# Minibinder against a DUF721 domain protein from Chromatiales

The target is a DUF721 domain-containing protein from Chromatiales, and the sequence used here may be only one domain of it. The binder is a 93-residue minibinder built from four helices.

Target sequence: MLAGNDLSQLVLRAREAGELDARVRTLLPDELAAHVTGAVLHEHTVVILADSAAWATRIRFHAPELVARLAPRYDGAVTRVHVKVRPTR

Starting binder sequence: SEQELAELIDELVEEGGEEPDDVVEAIIRRFIRWLSRQSPRVRRQAIRILEESEGDFEAAIASAEREGESERLISLLKKKLRIVKEMKRRVES

Predicted complex (target, then binder):
Amino acid sequence: MLAGNDLSQLVLRAREAGELDARVRTLLPDELAAHVTGAVLHEHTVVILADSAAWATRIRFHAPELVARLAPRYDGAVTRVHVKVRPTR
Amino acid sequence: SEQELAELIDELVEEGGEEPDDVVEAIIRRFIRWLSRQSPRVRRQAIRILEESEGDFEAAIASAEREGESERLISLLKKKLRIVKEMKRRVES
């Protein structure tokens, strides 16, 4: 029984959730990263927000690589990347 | 709102990219019919959004070509650009 016994584990999880955006941007080419406006882990999916349909389409072609790179850091919990378009108007 | 209109247009373009031409045509016709029931202000907003989307696709295609990205990606971007251009043409007509 290892779950939730240490307050430091809770602090680390909160810190890692806040670092997901930076990690996703680091894993993408700079030009694509510039069009990422957010990233959040929801269950087994990293949801990436892109600022246009065009750049979302390009980012989706990197999704398998993103899954491969992210899964080890989240104990295999990340199995999918989903890219959503959220225009900034 | 204009944000919601942009999201709708983007969703339709994204959907159309995955469909054969006859389904794409149906998507465009449904969008134009829906838009015809909206105010002239909403129609002007749609034109502006489509112009911006057109530019975004043109930039992404140029970048993908420079970087030697796959023909599959470039073809998909070009298909979506065609959908945006056709939507814009019909809204303006």

All the structures on this page, and every claim about better or worse binding, come from a structure prediction model; nothing here has been tested in a laboratory.

## The site

The core of the target's site is a helical stretch: A53, A54, W55, A56, T57 and R58, followed by R60, F61 and H62. E31 sits on another helix, S52 and the P87-T88-R89 segment are in loops, and V85 is on a strand. The surface therefore mixes small alanines, two large aromatics (W55 and F61), and three arginines (R58, R60 and R89) with one acid, E31, among them.

In the starting design, binder helix 1 covers A53, V85 and P87, helix 3 lies over A53, A54, W55 and R58, and helix 4 covers T57 and F61. Helix 2 makes no steady contact with the target.

Each step below changes one or two binder residues in the baseline, meaning the best design so far. The baseline begins as the starting design and moves only when a step says so.

## F57->H with A60->S

This pair of changes on binder helix 3 comes out far behind in the prediction, so the baseline stays. F57 rests against the target's A53 and A54, and H57 still does. A60 touches A54 and W55; S60 keeps both and adds a hydrogen bond to the backbone of A54. The contact list therefore doesn't account for the drop. One possible reason is that histidine and serine are more polar than the residues they replace, beside a largely nonpolar patch. The two effects can't be separated here.

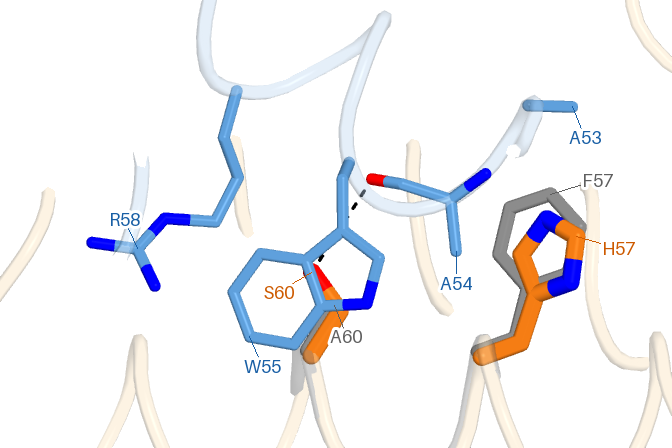
Close-up of F57->H and A60->S, with the old side chains in gray, the new ones in orange, and target residues A53, A54, W55 and R58 in blue. Each close-up shows one of several predicted models, with close polar atoms joined by dashes; the discussion ignores those that don't recur across predictions.

## D10->R

Far behind in the prediction is where this single change on helix 1 lands, and the baseline stays. D10 sits against the target's A53 and V85. With R10 the model no longer settles on a way to dock the two proteins, so there are no new contacts to read. Arginine is much larger than aspartate and carries the opposite charge, and either difference could make it a poor neighbor for a small alanine and a valine.

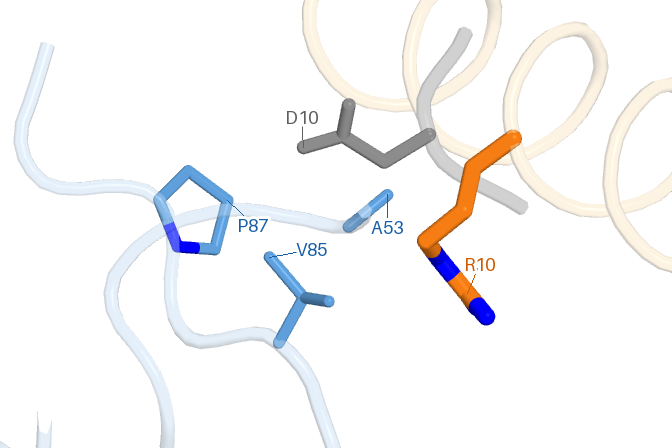
Close-up of D10->R near target residues A53, V85 and P87.

## E14->D

The prediction puts this change level with the baseline, which is kept. On helix 1, E14 touches A53 and V85, hydrogen-bonds to T57 and forms a salt bridge with R60, all on the target. D14 keeps only the salt bridge, while the binder's A60 gains a contact with R58. Aspartate has the same charge on a shorter side chain, so the preserved charge pairing with R60 may offset much of what is lost.

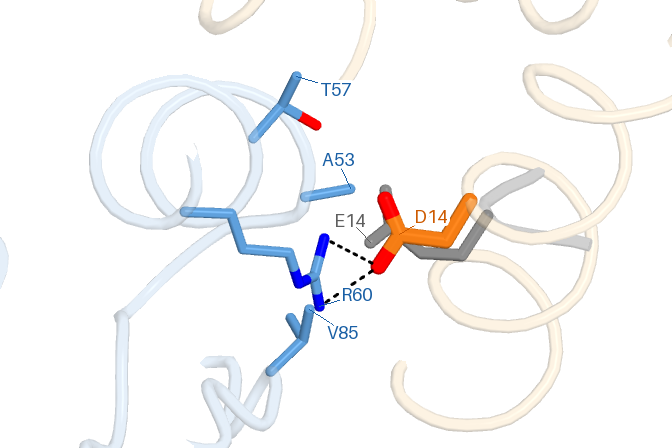
Close-up of E14->D with target residues A53, T57, R60 and V85.

## D10->Y with A60->V

Here the design comes out behind in the prediction, plainly though not drastically, and the baseline is unchanged. Y10 keeps D10's contacts with A53 and V85 and reaches P87 as well. V60 keeps A54 and W55 and adds R58. Elsewhere, the binder's E52 loses its salt bridge with R89, and L77 loses A54. Both new side chains are larger, and their bulk may cost more at neighboring positions than it earns locally. Which change matters more is unknown.

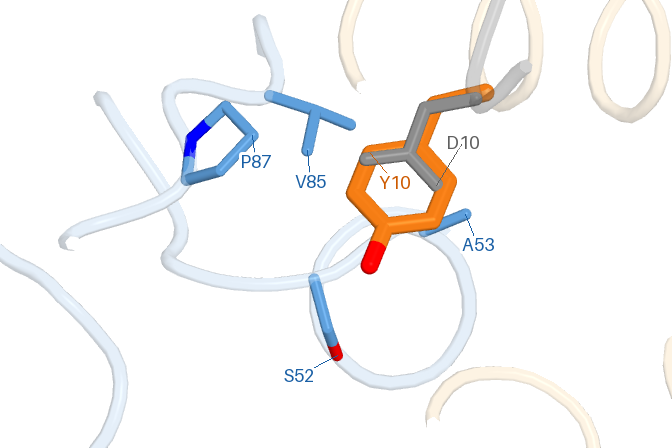
Close-up of D10->Y with target residues S52, A53, V85 and P87.

## L73->R

On helix 4, this change comes out far behind in the prediction, leaving the baseline in place. L73 is a greasy contact for the target's T57, R58 and F61. Once arginine replaces it, the model finds no docking it can trust. A likely contributor is charge: R73 would bring a positive group to a spot that already borders the target's R58.

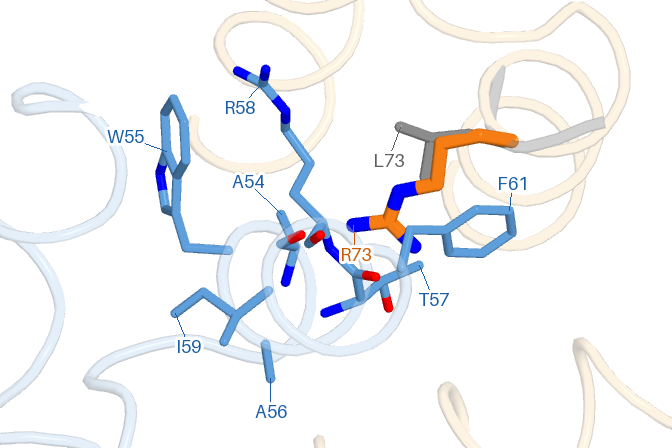
Close-up of L73->R, laid onto the earlier design's pose, with target residues A54, W55, A56, T57, R58, I59 and F61.

## L76->Y

Tyrosine at this helix 4 position leaves the design far behind in the prediction, and the baseline carries on. L76 touches the target's T57 and F61, and so does Y76. The binder's E52 even gains a contact with R89. Nothing in the contacts explains so large a drop. Tyrosine is bulkier than leucine and has a polar hydroxyl, so it may fit less comfortably even where it reaches the same residues.

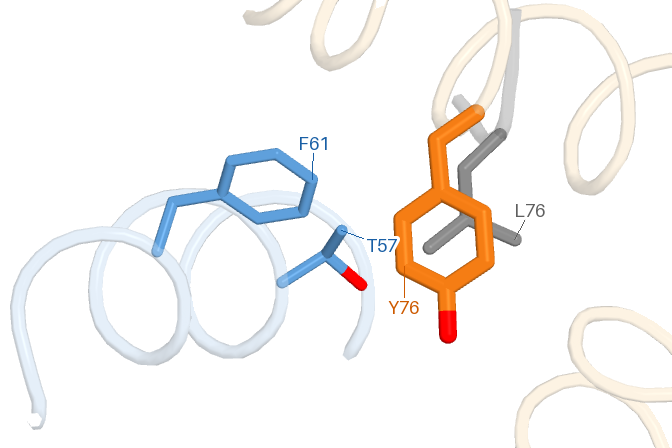
Close-up of L76->Y with target residues T57 and F61.

## E14->H with L73->A

Together these changes come out far behind in the prediction, and the baseline holds. H14 hydrogen-bonds to the target's R60 and touches it, but E14's salt bridge is gone, along with its contacts to A53, V85 and T57. A73 keeps F61 and loses T57 and R58. Further along helix 1, Q3 no longer hydrogen-bonds to the backbone of P87 and E7 no longer touches that proline, while E67 now sits near the target's E31, a like charge. Losing the acid opposite R60 is a plausible cost, but the pair doesn't show how much belongs to either change.

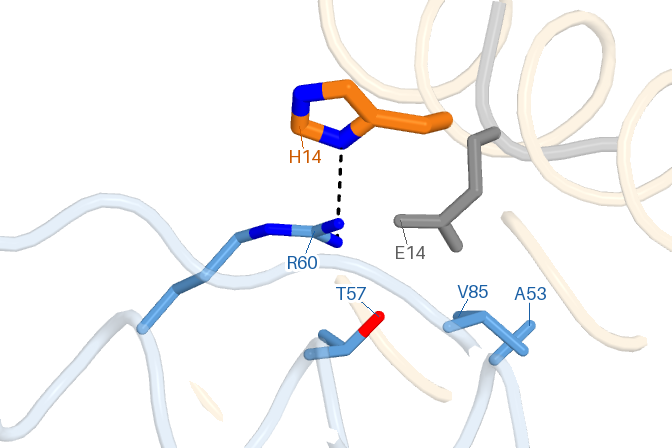
Close-up of E14->H with target residues A53, T57, R60 and V85.

## L77->W

With tryptophan here, the design falls far behind in the prediction, so the baseline is retained. L77, on helix 4, sits against the target's A54 and T57, two fairly small residues. W77 leaves the model without a dependable docking. Tryptophan is considerably larger than leucine, and a reasonable inference is that this part of the interface lacks room for it.

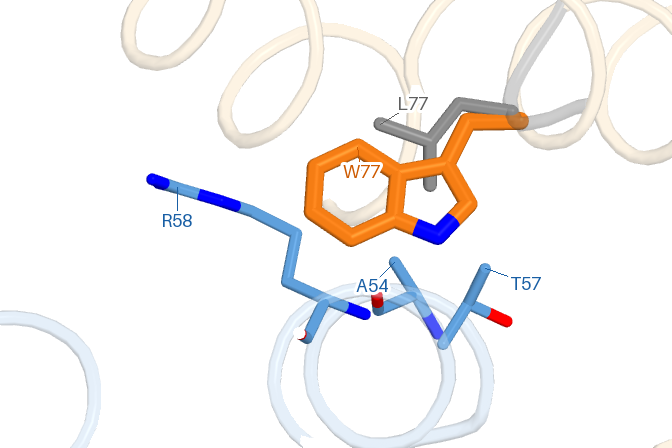
Close-up of L77->W, laid onto the earlier design's pose, with target residues A54, T57 and R58.

## E7->Y with K80->Q

This combination comes out behind in the prediction, by a clear but not extreme margin, and doesn't replace the baseline. Y7 on helix 1 still touches the target's P87. Q80 on helix 4 keeps the hydrogen bond to T57, adds a contact with it, and removes a positive charge that sat close to R60. Those local changes look harmless. The losses are elsewhere on helix 1, where Q3 drops its hydrogen bond to the backbone of P87 and E14 drops V85. The larger tyrosine may disturb these neighbors, though the pairing leaves that open.

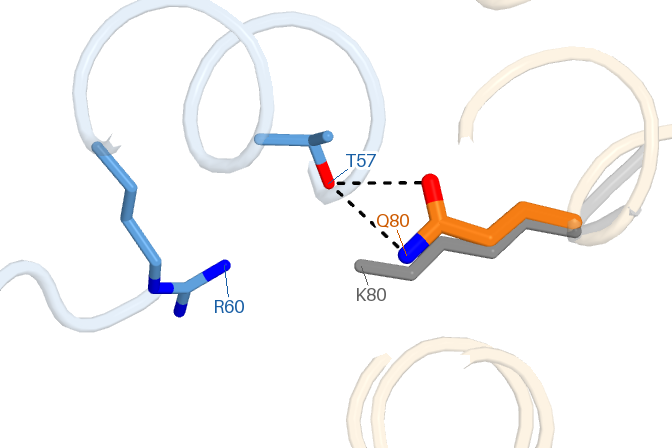
Close-up of K80->Q with target residues T57 and R60.

## A60->I with A64->Q

Two larger side chains on helix 3 put the design far behind in the prediction; the baseline stays. A60 lies against the target's A54 and W55, and A64 against R58. After the changes, the model can't place the binder with any certainty. Added bulk where the helix runs close to the target is the simplest explanation, without saying which position is the more sensitive.

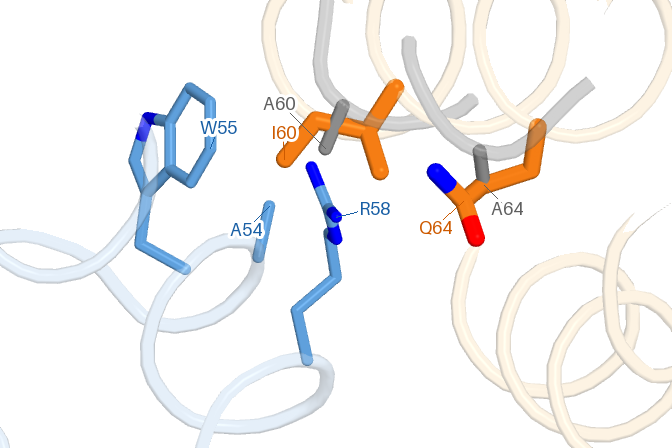
Close-up of A60->I and A64->Q with target residues A54, W55 and R58.

## L73->F

Phenylalanine at 73 comes out far behind in the prediction, and the baseline is kept. L73 touches the target's T57, R58 and F61, and a second aromatic near F61 might look attractive on paper. Yet the model again fails to commit to a docked arrangement. F73 is uncharged, so charge can't be the reason this time. Its greater size is a possible one.

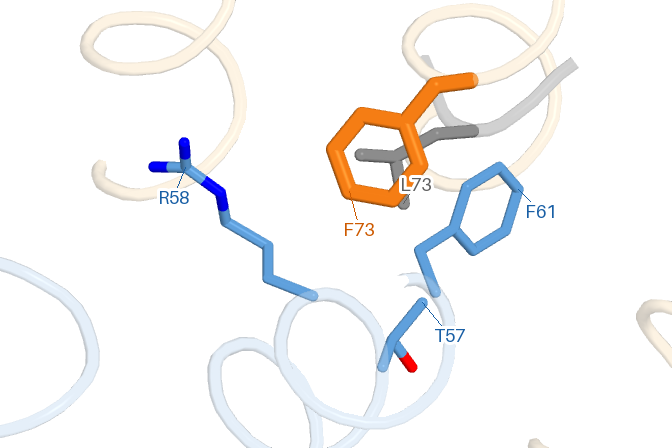
Close-up of L73->F with target residues T57, R58 and F61.

## A60->R with L77->F

Far behind once more in the prediction, this pair leaves the baseline as it is. A60 touches the target's A54 and W55, and L77 touches A54 and T57, so both changes enlarge side chains that meet A54. No reliable docking comes out of the model. Crowding around that small alanine would fit the result, though either change might be enough by itself.

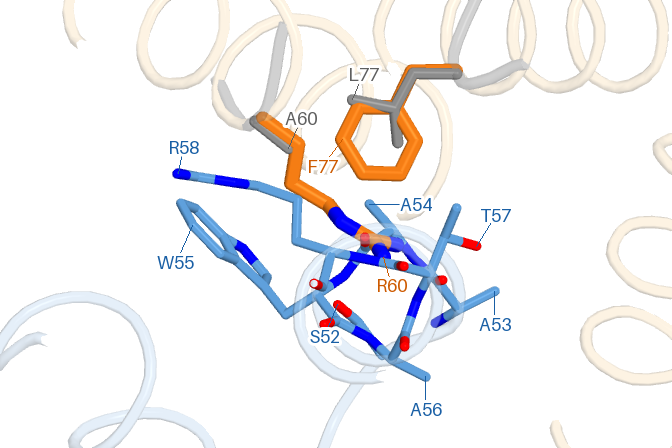
Close-up of A60->R and L77->F, laid onto the earlier design's pose, with target residues S52, A53, A54, W55, A56, T57 and R58.

## A6->L

This change on helix 1 comes out far behind in the prediction, and the baseline remains. A6 touches the target's P87; L6 keeps that contact and adds V85. The gain is offset nearby: Q3 loses its hydrogen bond to the backbone of P87, E7 loses P87, and E14 loses A53. E67 also ends up near E31, acid beside acid. The larger leucine probably displaces its neighbors, trading several contacts for one.

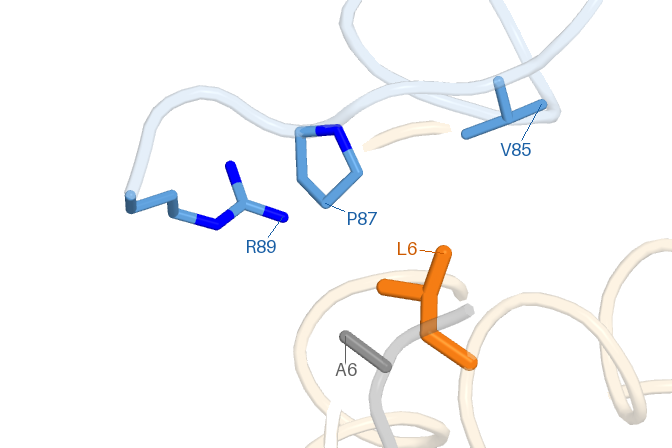
Close-up of A6->L with target residues V85, P87 and R89.

## Q3->N

Near the start of helix 1, this change draws level with the baseline in the prediction, and the baseline isn't replaced. The side chain of Q3 hydrogen-bonds to the backbone of the target's P87 and R89. N3 keeps the bond to R89 and touches that residue, but gives up P87. E14 loses V85, while A60 gains R58. Asparagine is a shorter amide, which may be why it keeps part of the role and not all of it.

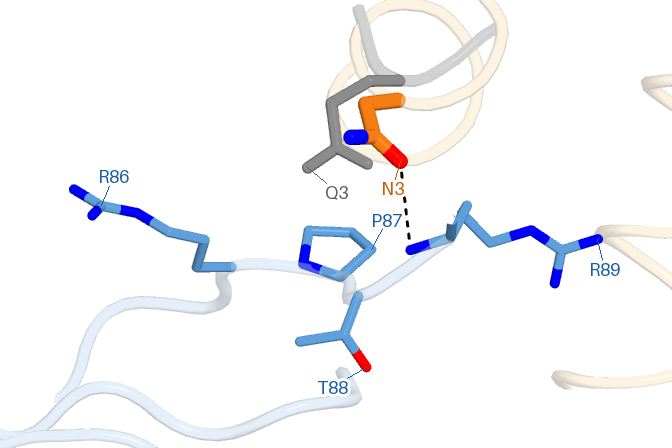
Close-up of Q3->N with target residues R86, P87, T88 and R89.

## D10->E

The design comes out ahead in the prediction, and E10 becomes part of the baseline. D10 touches the target's A53 and V85. E10 keeps both and also reaches P87, while the binder's A60 picks up R58. Glutamate has the same charge as aspartate on a slightly longer side chain, and that extra reach is the likely reason for the added contact.

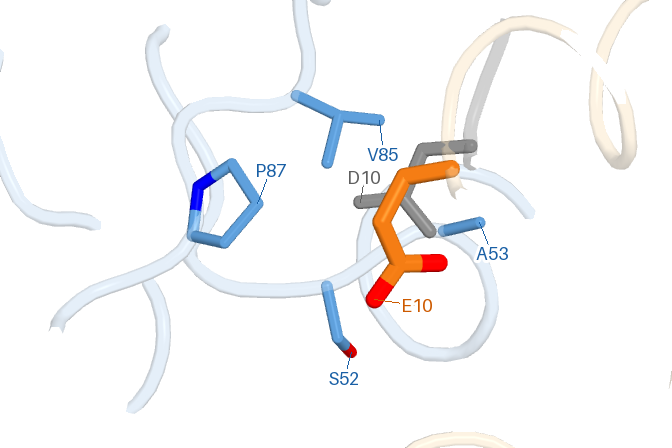
Close-up of D10->E with target residues S52, A53, V85 and P87.

## E10->D with A60->M

The result is far behind in the prediction, and the baseline keeps E10 and A60. The model gives no trustworthy docking, so E10's contacts with A53, V85 and P87 and A60's with A54, W55 and R58 have no counterpart to compare. This pair is still informative. E10->D alone would simply restore the starting design, which does dock confidently. The failure therefore appears only once M60 is present, probably because methionine is too large there.

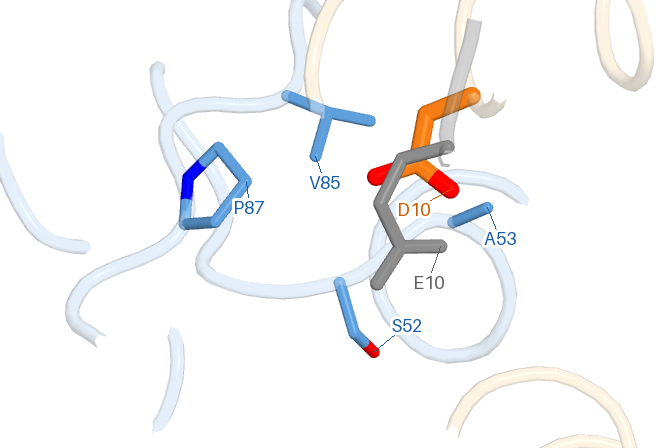
Close-up of E10->D with target residues S52, A53, V85 and P87.

## E2->N with K80->R

These changes at the two ends of the binder come out far behind in the prediction, so the baseline stands. E2 forms a salt bridge with the target's R89, and N2 makes no lasting contact. R80 behaves much like K80, with a hydrogen bond to T57 and a like charge close to R60. Several contacts appear elsewhere: E52 touches R89, D56 forms a salt bridge with it, and E69 touches R58. Losing E2's negative charge may hurt, but these gains make the size of the drop hard to explain.

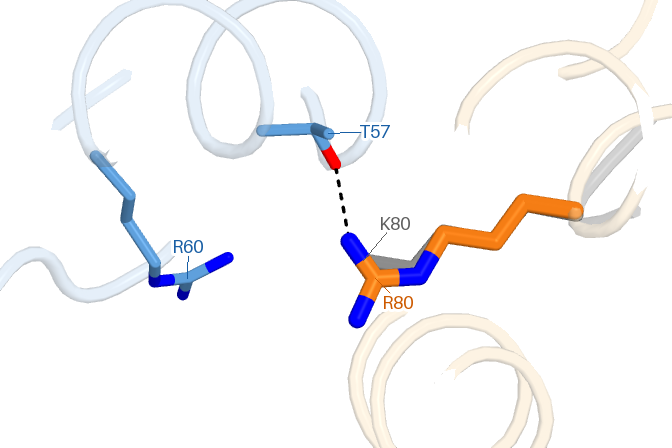
Close-up of K80->R with target residues T57 and R60.

## E52->R with L73->A

This pair comes out ahead in the prediction, and both changes join the baseline. The contacts don't make the reason obvious. On helix 3, E52's salt bridge with the target's R89 gives way to R52, a like charge nearby. On helix 4, A73 keeps F61 but loses T57 and R58. Binder A60 also loses R58, and E67 comes near E31. On the other side, S63 gains W55 and E69 gains R58. The smaller A73 may let the helices settle closer, but that is a guess, and neither change can claim the gain.

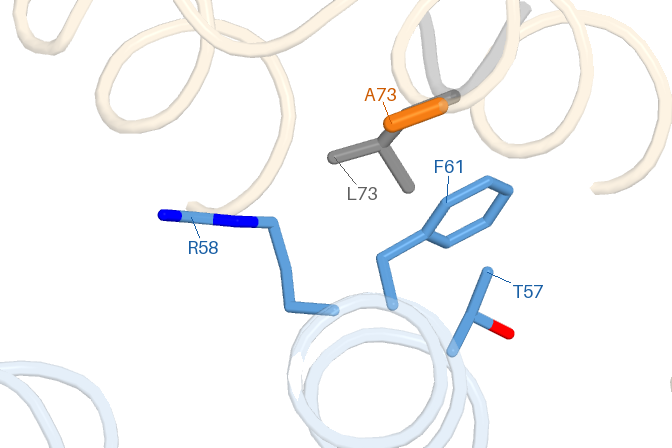
Close-up of L73->A with target residues T57, R58 and F61.

## S36->G

Level with the baseline in the prediction, this change isn't carried forward. Position 36 is on helix 2 and has no steady contact with the target as serine or as glycine. The only difference listed is a new contact between the binder's R52 and the target's R89. A small effect is what one would expect so far from the interface.

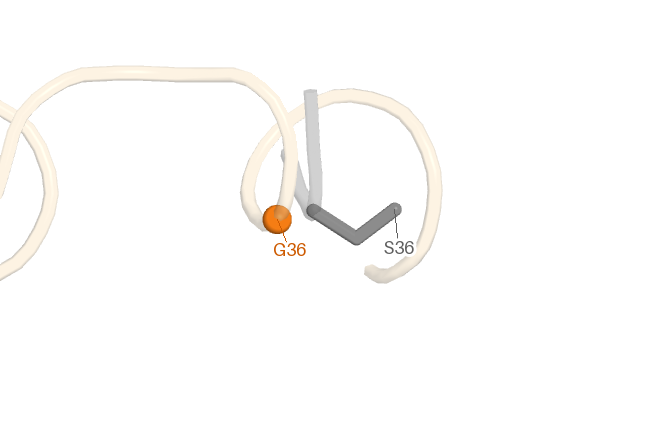
Close-up of S36->G, with no target residue close enough to be drawn.

## The best design

The best design carries D10->E, E52->R and L73->A, and comes out ahead of the starting design in the prediction.

Final binder sequence: SEQELAELIEELVEEGGEEPDDVVEAIIRRFIRWLSRQSPRVRRQAIRILERSEGDFEAAIASAEREGESERAISLLKKKLRIVKEMKRRVES

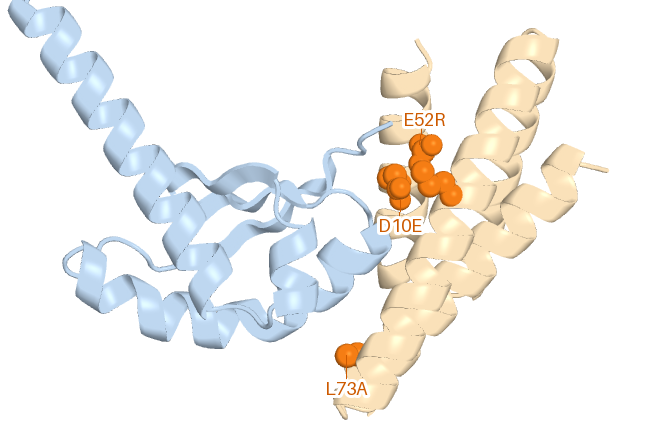
The whole final complex, with the target in pale blue, the binder in pale orange, and the side chains that differ from the start as orange spheres.

## What this target wants from a binder

On helix 1, the predictions favor acids at 10 and 14. Position 10 does best with glutamate, which touches A53, V85 and P87; arginine fails there, and tyrosine falls behind in a pair. At 14, glutamate and aspartate are level, and both pair with R60. Position 6 is best left as alanine beside P87, and position 3 accepts either amide.

On helix 3, position 60 calls for a small side chain against A54 and W55. Serine, valine, isoleucine, arginine and methionine all come out behind, always alongside another change, with methionine the clearest case. F57 and A64 are worth keeping, on thinner evidence.

On helix 4, leucine suits 76 and 77, near T57, F61 and A54, and larger aromatics there are best avoided. Position 73 doesn't take arginine or phenylalanine. Alanine there is part of one losing pair and one winning pair, so it is workable in the right context. Position 80 remains unsettled, since both of its replacements came with a second change.

The overall lesson is about fit: here, a bulkier side chain can keep or even add contacts and still be predicted to bind less well.